# Mutating a nanobody against a YlxR domain-containing protein

The target was a YlxR domain-containing protein from Actinomycetota, possibly just one domain of it.

Target sequence: MNPVRTCIGCRSRSQKNVLLRIVSVDSQVVVDVNAVLPGRGAWIHPTRACFDSAVKRRAFGRAFRVSSSLDTQPLENRLNG

Starting nanobody, numbered sequentially rather than by an antibody scheme: DVQLVESGGGLVQPGGSLRLSCAASGFTSLIEIEGWFRQAPGKEREFIGAIILSSGSTFYAVSVKGRFTISRDNSKNTLYLQMNSLRPEDTAVYYCAAQTYDRSTGKDSLYWGQGTLVTVSS

Predicted complex (target, then binder):
């Protein structure tokens, strides 16, 4: 049985192995594939399309339950294109 | 071979300071994040803080914010943890860790050092 998670960008359900695990720490969105960093986890496809959708819909703040702006550059560095 | 080697641990009095070092060697993939963790006897490993190498940004656990500072000397490939205003509850084995991403394989890896003991006691 493969764990399934919802991408916060496109809202599609996918197996965890095609998604990046991300967390919010100190107002930054960082990739935490080994689940060693503190905080609530969220999942996203590592694509420009899903990243842009998440930004447009303000999905990062909602997923991490924060109202302040988040620095997404660490995640953006992992995208394909 | 990939290695992370901590040093600088020891015995220090409450209120004192100590600087830990973590020398990295043998890495062929770029390190994305380097960080510090600690584990006290009978407790789970606790995140202390980390640095994102691409930006130089640092972030810390609430328990150490304002007392501990992370820095990195990229020319020496060495991560530092400056610990000030030390308390008995800071007593633990301190570990450094490095997260890498290998673009050729698409694999993430997490490497750990051996740990260095810090004891804060009168």
């Amino acid at each position: 049985m493969n764990p399934v998670r919802t991408c916060i960008g496109c809202r599609s359900r996918s197996q965890k192995n095609v998604l990046l695990r991300i967390v919010s720490v100190d107002s930054q969105v960082v990739v935490d594939v080994n689940a060693v960093l503190p905080g609530r986890g969220a999942w996203i496809h590592p694509t420009r399309a899903c990243f842009d959708s998440a930004v447009k819909r303000r999905a990062f703040g909602r997923a991490f339950r924060v109202s302040s702006s988040l620095d997404t550059q660490p995640l953006e560095n992992r995208l394909n294109g | 071979d990939v290695q992370l080697v901590e040093s600088g641990g020891g015995l220090v009095q409450p209120g004192g300071s100590l600087r830990l070092s973590c020398a990295a060697s043998g890495f062929t993939s770029l390190i994305e994040i380097e960080g510090w963790f600690r584990q006290a006897p009978g407790k789970e490993r606790e995140f202390i803080g980390a640095i994102i190498l691409s930006s130089g940004s640092t972030f810390y656990a609430v328990s150490v914010k304002g007392r501990f500072t992370i820095s990195r000397d990229n020319s020496k490939n060495t991560l530092y943890l400056q610990m000030n205003s030390l308390r008995p509850e800071d007593t633990a084995v301190y570990y450094c860790a490095a997260q890498t991403y290998d673009r050729s394989t698409g694999k993430d890896s997490l490497y750990w050092g051996q740990g260095t003991l810090v004891t804060v006691s009168s």

All structures and binding effects described here were computed, and none was measured.

## Trial 1: Y101L + D108L

Y101L + D108L was predicted to fall far short of the baseline, at this point the starting nanobody. In CDR3, Y101 had rested against target R78, while D108 formed a salt bridge with that arginine and touched target V33. The variant could not be placed reliably, perhaps because leucines offer an arginine neither a ring nor an opposite charge.

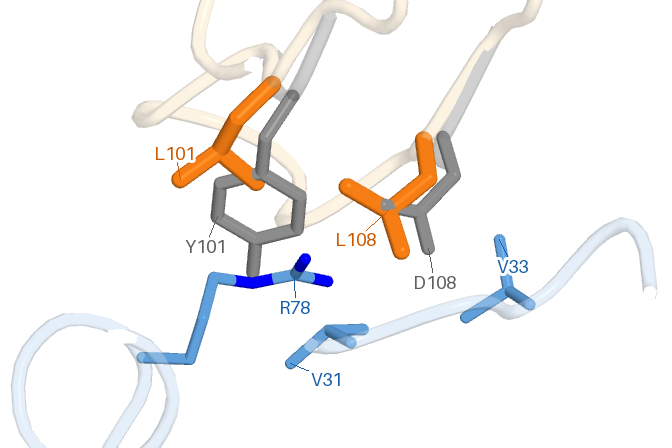
Y101L and D108L laid onto the earlier pose near target V31, V33 and R78, with old side chains gray, new ones orange and target residues blue. Throughout, dashed lines are the polar contacts of just the one model drawn; the description keeps to bonds found in a majority of the models.

## Trial 2: I52E + S109T

With I52E + S109T, the modelled complex weakened sharply and had no dependable structure. I52 in CDR2 had sat against target V30 and P74, whereas S109 in CDR3 only grazed target N34. Putting a charge against nonpolar side chains was the likelier problem, though neither mutation was tested alone.

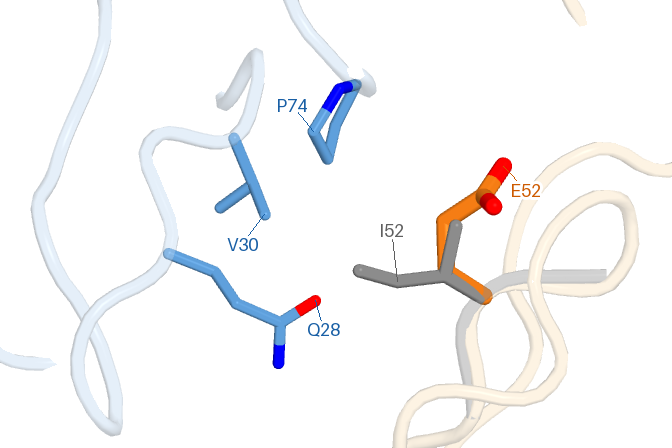
I52E laid onto the earlier pose beside target Q28, V30 and P74.

## Trial 3: S57R + Y101R

For S57R + Y101R, the prediction was a major setback. S57 in CDR2 had just brushed target Q28, and Y101 had lain against target R78. The new contacts were uncertain, but an arginine at 101 might have repelled the target's arginine.

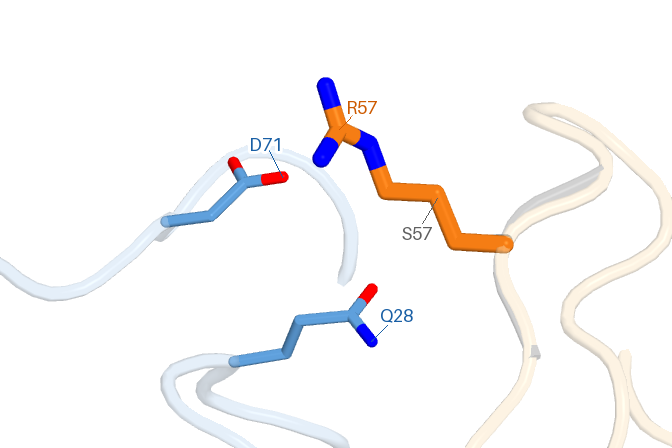
S57R overlaid on the earlier pose near target Q28 and D71.

## Trial 4: E32D + Y101D

It seemed that E32D + Y101D left predicted affinity much lower. E32 in CDR1 had made a salt bridge to target R78, and both it and Y101 lay against that residue. No clear binding mode emerged despite the added negative charge, suggesting that reach and packing mattered too.

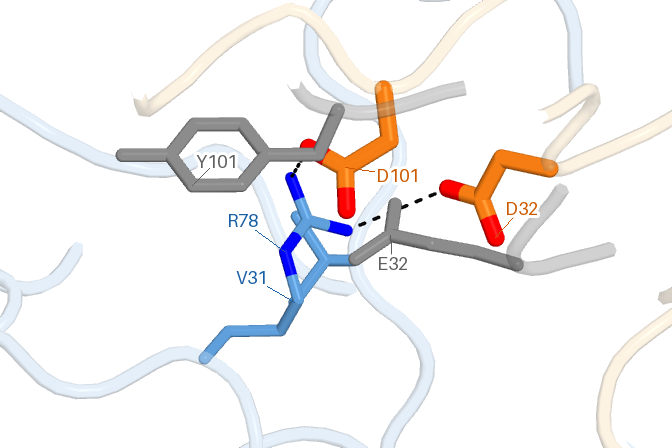
E32D and Y101D with target V31 and R78.

## Trial 5: I52S + S54F

Modelled engagement of the target by the I52S + S54F variant waned greatly, leaving its position unresolved. In CDR2, I52 had covered target V30 and P74, and S54 had hydrogen-bonded to target N77. Serine would cover less nonpolar surface, and phenylalanine lacks a hydroxyl, so either mutation could have hurt.

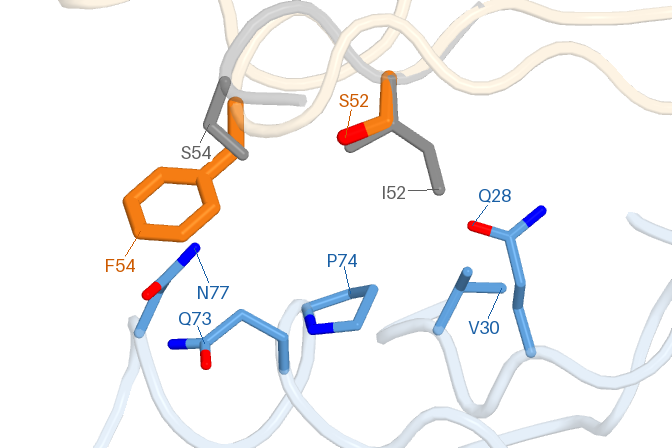
I52S and S54F laid onto the earlier pose near target V30, P74 and N77.

## Trial 6: E32D + Y101V

E32D + Y101V badly underperformed the baseline in the prediction, with no trustworthy placement. Both original residues had met target R78. Alongside the shortened acid, a small hydrophobic residue at 101 failed as aspartate had, but the shared E32D prevented blaming position 101 alone.

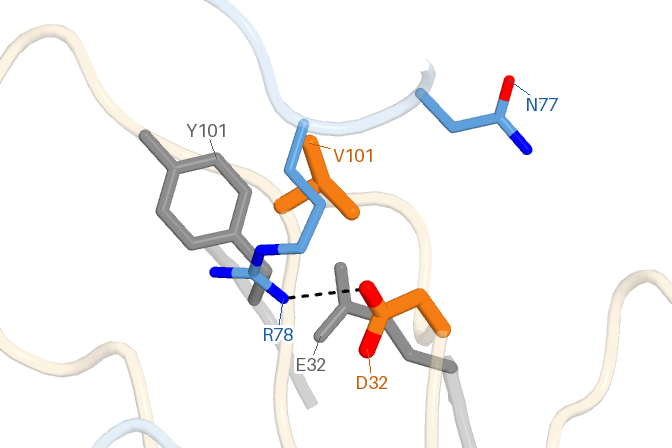
E32D and Y101V beside target N77 and R78.

## Trial 7: E32W + L110K

Owing to E32W + L110K, the computed complex became far weaker and its geometry unclear. Tryptophan could not replace the salt bridge from E32 to target R78. In CDR3, lysine brought a charge where L110 had leaned on target N34, which may have added to the cost.

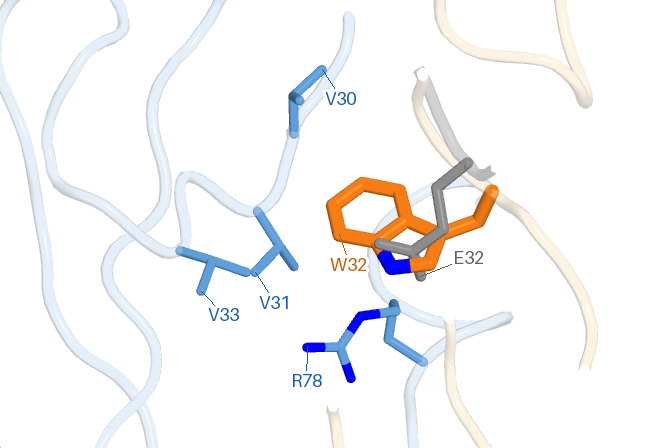
E32W among target V30, V31, V33 and R78.

## Trial 8: E32Q + I52Y

E32Q + I52Y amounted to a large predicted setback, without a reliable bound structure. Glutamine kept the length of E32 but not the charge that paired with target R78. Tyrosine may also have been too bulky where I52 had fitted against target V30 and P74.

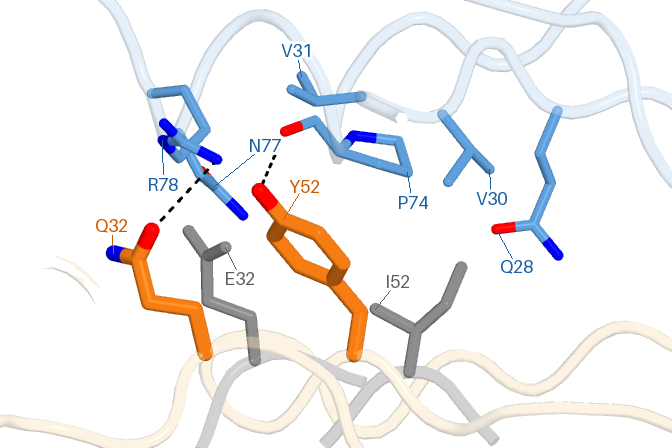
E32Q and I52Y near target V30, P74 and R78.

## Trial 9: I33T + D108E

I33T + D108E appeared to lower computed affinity greatly. I33 in CDR1 had only skimmed target V30 and V31, while D108 met target V33 and R78. The variant found no convincing placement even with the charge preserved. Glutamate may have been too long, or threonine may have unsettled the nanobody's own packing.

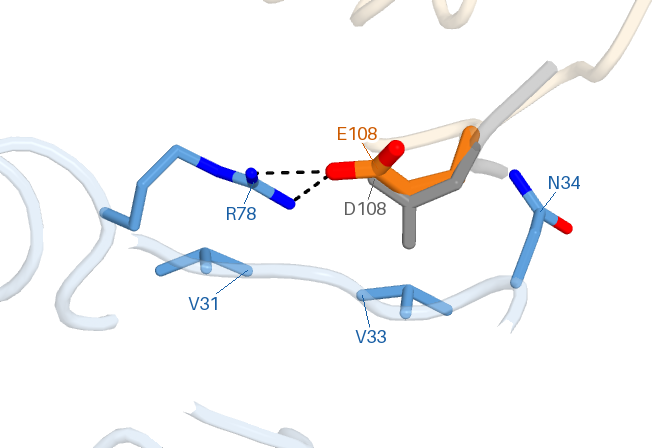
D108E with target V31, V33, N34 and R78.

## Trial 10: Q99M + Y101W

Predicted engagement by the Q99M + Y101W variant intensified, and it became the baseline. In CDR3, position 99 traded a hydrogen bond to the backbone of target V31 for packing against target V33 and L37. W101 kept the contact with target R78 and also reached target G81.

A flexible, nonpolar methionine plausibly suited the aliphatic patch, and the larger ring offered the arginine more surface. Their separate contributions were unknown.

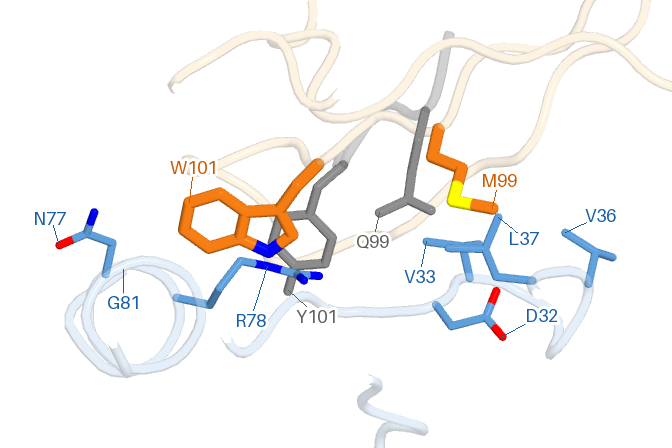
Q99M and Y101W with target V33, L37, R78 and G81.

## Trial 11: W101Y + L110P

W101Y + L110P was predicted to underperform the new baseline. The restored tyrosine held target R78 but lost G81, and proline held target N34 but lost V36.

Elsewhere, M99 shifted from target V33 to V36, E32 lost its packing against target R78, and I52 lost target V25. Binder R103 gained a hydrogen bond to the backbone of target N77, apparently too little to offset the thinner packing.

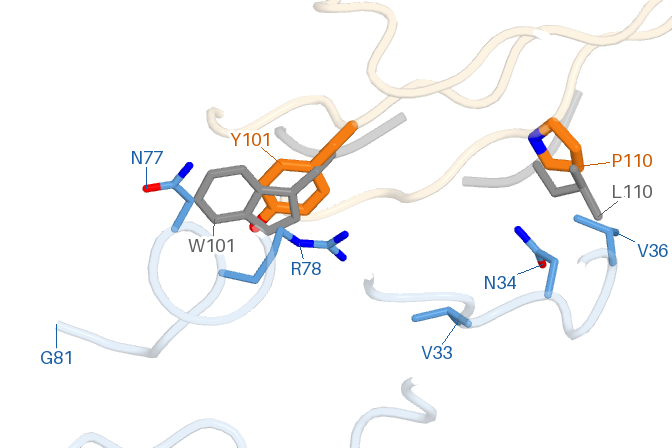
W101Y and L110P near target N34, V36, R78 and G81.

## Trial 12: W101N + R103D

With W101N + R103D, the modelled complex weakened severely and had no settled arrangement. W101 had lain against target R78 and G81, while its CDR3 neighbor R103 made only glancing contact with target N77, N80 and G81. Losing the ring was the more plausible cause.

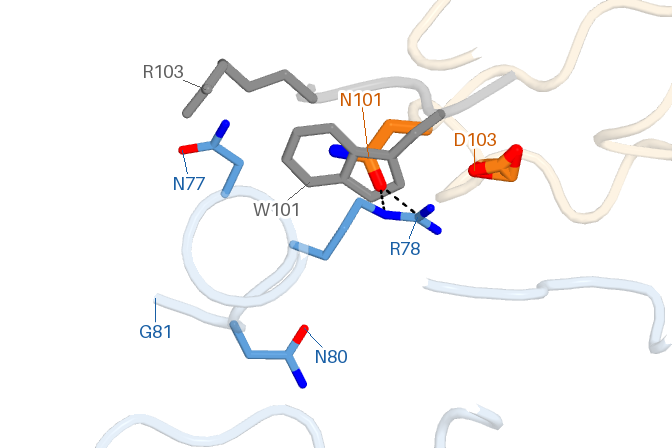
W101N and R103D beside target N77, R78, N80 and G81.

## Trial 13: T58K + W101Q

The computed verdict on T58K + W101Q was a heavy setback. T58 in CDR2 had hardly reached target D26, and any attraction between lysine and that acid evidently did not rescue the pair. The variant's contacts were unresolved, but glutamine probably could not match tryptophan's broad face against target R78 and G81.

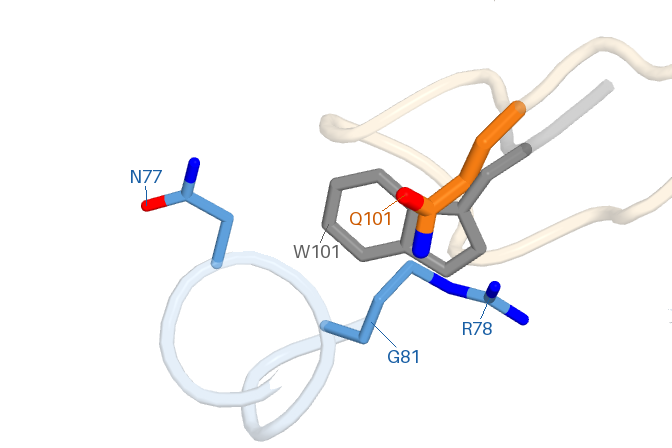
W101Q with target N77, R78 and G81.

## Trial 14: T58S + D108I

T58S + D108I seemed to leave expected affinity far lower, with no credible docking. T58S was a mild change at the interface edge near target D26. D108I removed an acid paired with target R78, which made it the stronger suspect even though isoleucine might have suited nearby target V33.

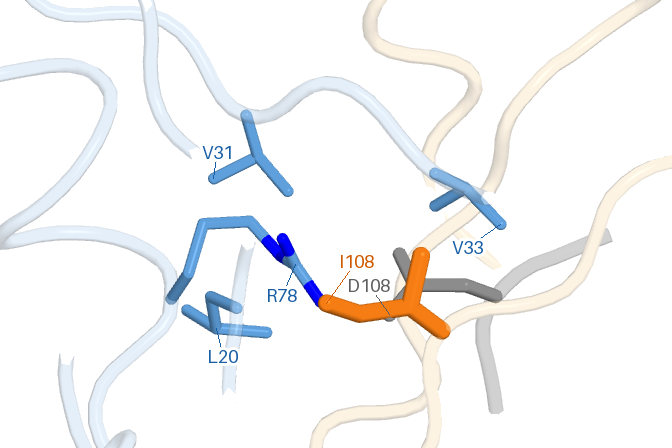
D108I among target L20, V31, V33 and R78.

## Trial 15: I33V + G106R

Modelled engagement by the I33V + G106R variant grew, and both mutations joined the baseline. G106 in CDR3 had made no consistent contact, whereas arginine hydrogen-bonded to the backbone of target R78. Shortening binder residue 33 reduced its packing against target V30 to a light touch, and E32 lost its packing against target R78. The new hydrogen bond, within reach of a long donor, may have outweighed those losses.

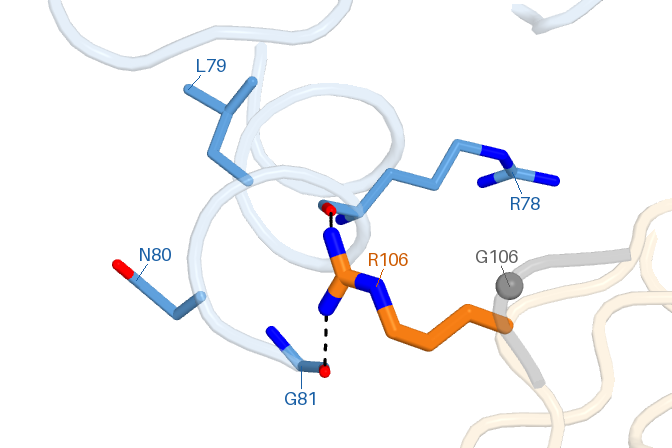
G106R beside target R78, L79, N80 and G81.

## Trial 16: S55N + M99I

S55N + M99I fell far below the baseline in the prediction. In CDR2, asparagine preserved serine's hydrogen bond to target Q28. M99, however, had spanned target D32, V33 and L37, and isoleucine retained only L37.

Framework F47 also lost target L37, I52 lost target V25, and L110 lost target V36. The shorter, branched side chain at 99 may have disturbed the fit across the interface.

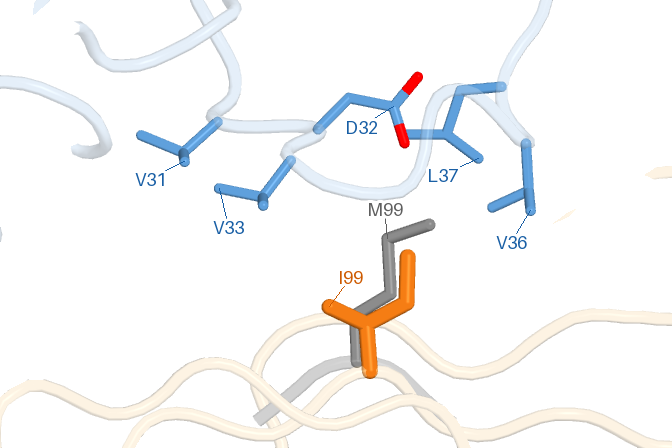
M99I near target D32, V33, V36 and L37.

## Trial 17: R106K + L110I

Owing to R106K + L110I, the predicted complex weakened greatly. Lysine rested against target G81 instead of hydrogen-bonding to the backbone of target R78, hinting that positive charge alone was insufficient at 106. Isoleucine at 110 kept target N34 but exchanged target V36 for V33. These modest changes did not fully explain so large a drop.

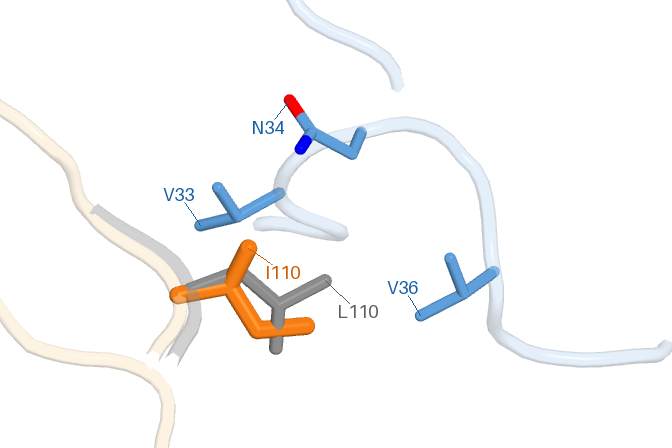
L110I with target V33, N34 and V36.

## Trial 18: L30G + F59W

L30G + F59W came out as a predicted improvement and was carried forward. In CDR2, W59 lay against target V25 and L37 as phenylalanine had, and I52 gained contact with target Q28. Position 30 in CDR1 had no lasting target contact before or after. The larger ring may have covered the hydrophobic patch better, or glycine may have eased the loop's shape, but the contacts did not settle which.

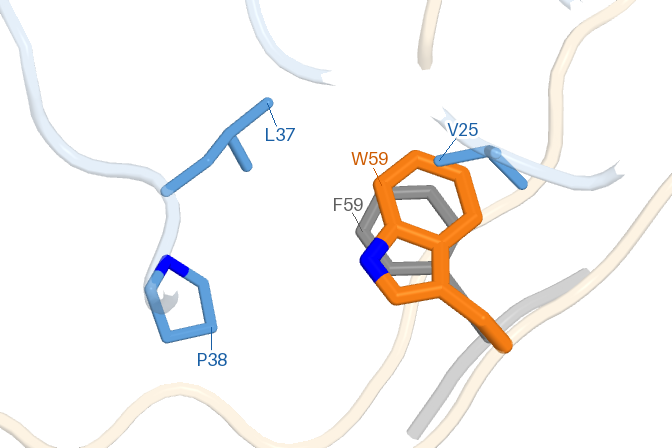
F59W beside target V25, L37 and P38.

## Trial 19: W101Q + D108W

W101Q + D108W appeared to leave modelled affinity much lower, and the baseline stood. The pair removed both the ring at 101 and the acid at 108 that had met target R78. The variant could not be positioned with confidence, so a tryptophan at 108, near target V33, was apparently no substitute.

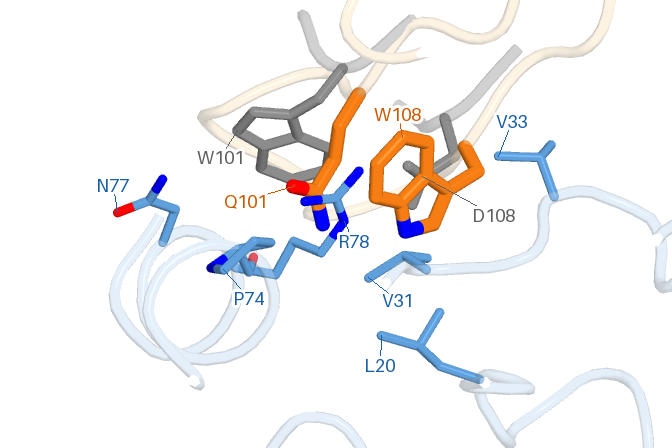
W101Q and D108W laid onto the earlier pose near target V31, V33, N77 and R78.

## What the predictions favored

The best design came from trial 18 and carried L30G + I33V + F59W + Q99M + Y101W + G106R. It was predicted to be far better than the start, with a confidently modelled interface.

Final sequence: DVQLVESGGGLVQPGGSLRLSCAASGFTSGIEVEGWFRQAPGKEREFIGAIILSSGSTWYAVSVKGRFTISRDNSKNTLYLQMNSLRPEDTAVYYCAAMTWDRSTRKDSLYWGQGTLVTVSS

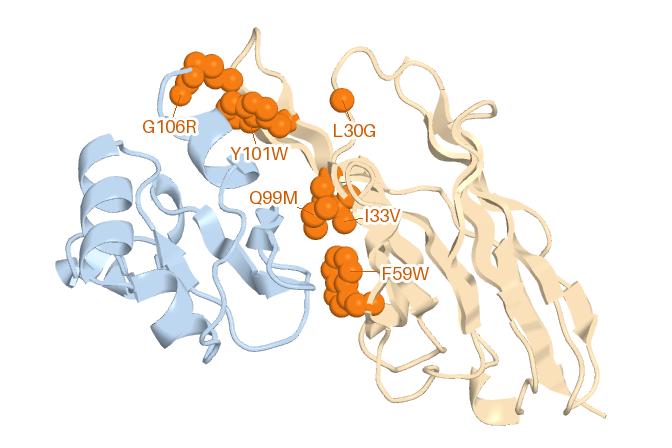
The whole final complex, with the target pale blue, the binder pale orange and side chains that differ from the start as orange spheres.

Because mutations always came in pairs, preferences at single positions remained inferences. The predictions most consistently favored surrounding target R78 with the acids E32 and D108, a large aromatic such as W101, and R106 to hydrogen-bond to its backbone.

They also favored nonpolar coverage of the target between V25 and P38. I52 met target V25, Q28 and V30, W59 covered target V25 and L37, M99 reached target D32, V33 and L37, and L110 lay along target V33, N34 and V36. The framework contributed F37 against target V36 and F47 against target L37 and P38, though neither was varied. Small polar S55 and S57 hydrogen-bonded to target Q28.

The predictions disfavored every variant that altered either acid, even conservatively, or put a nonaromatic residue at 101. They likewise went against pairs containing a charged, small or aromatic residue at 52, isoleucine at 99, lysine at 106, or lysine, proline or isoleucine at 110.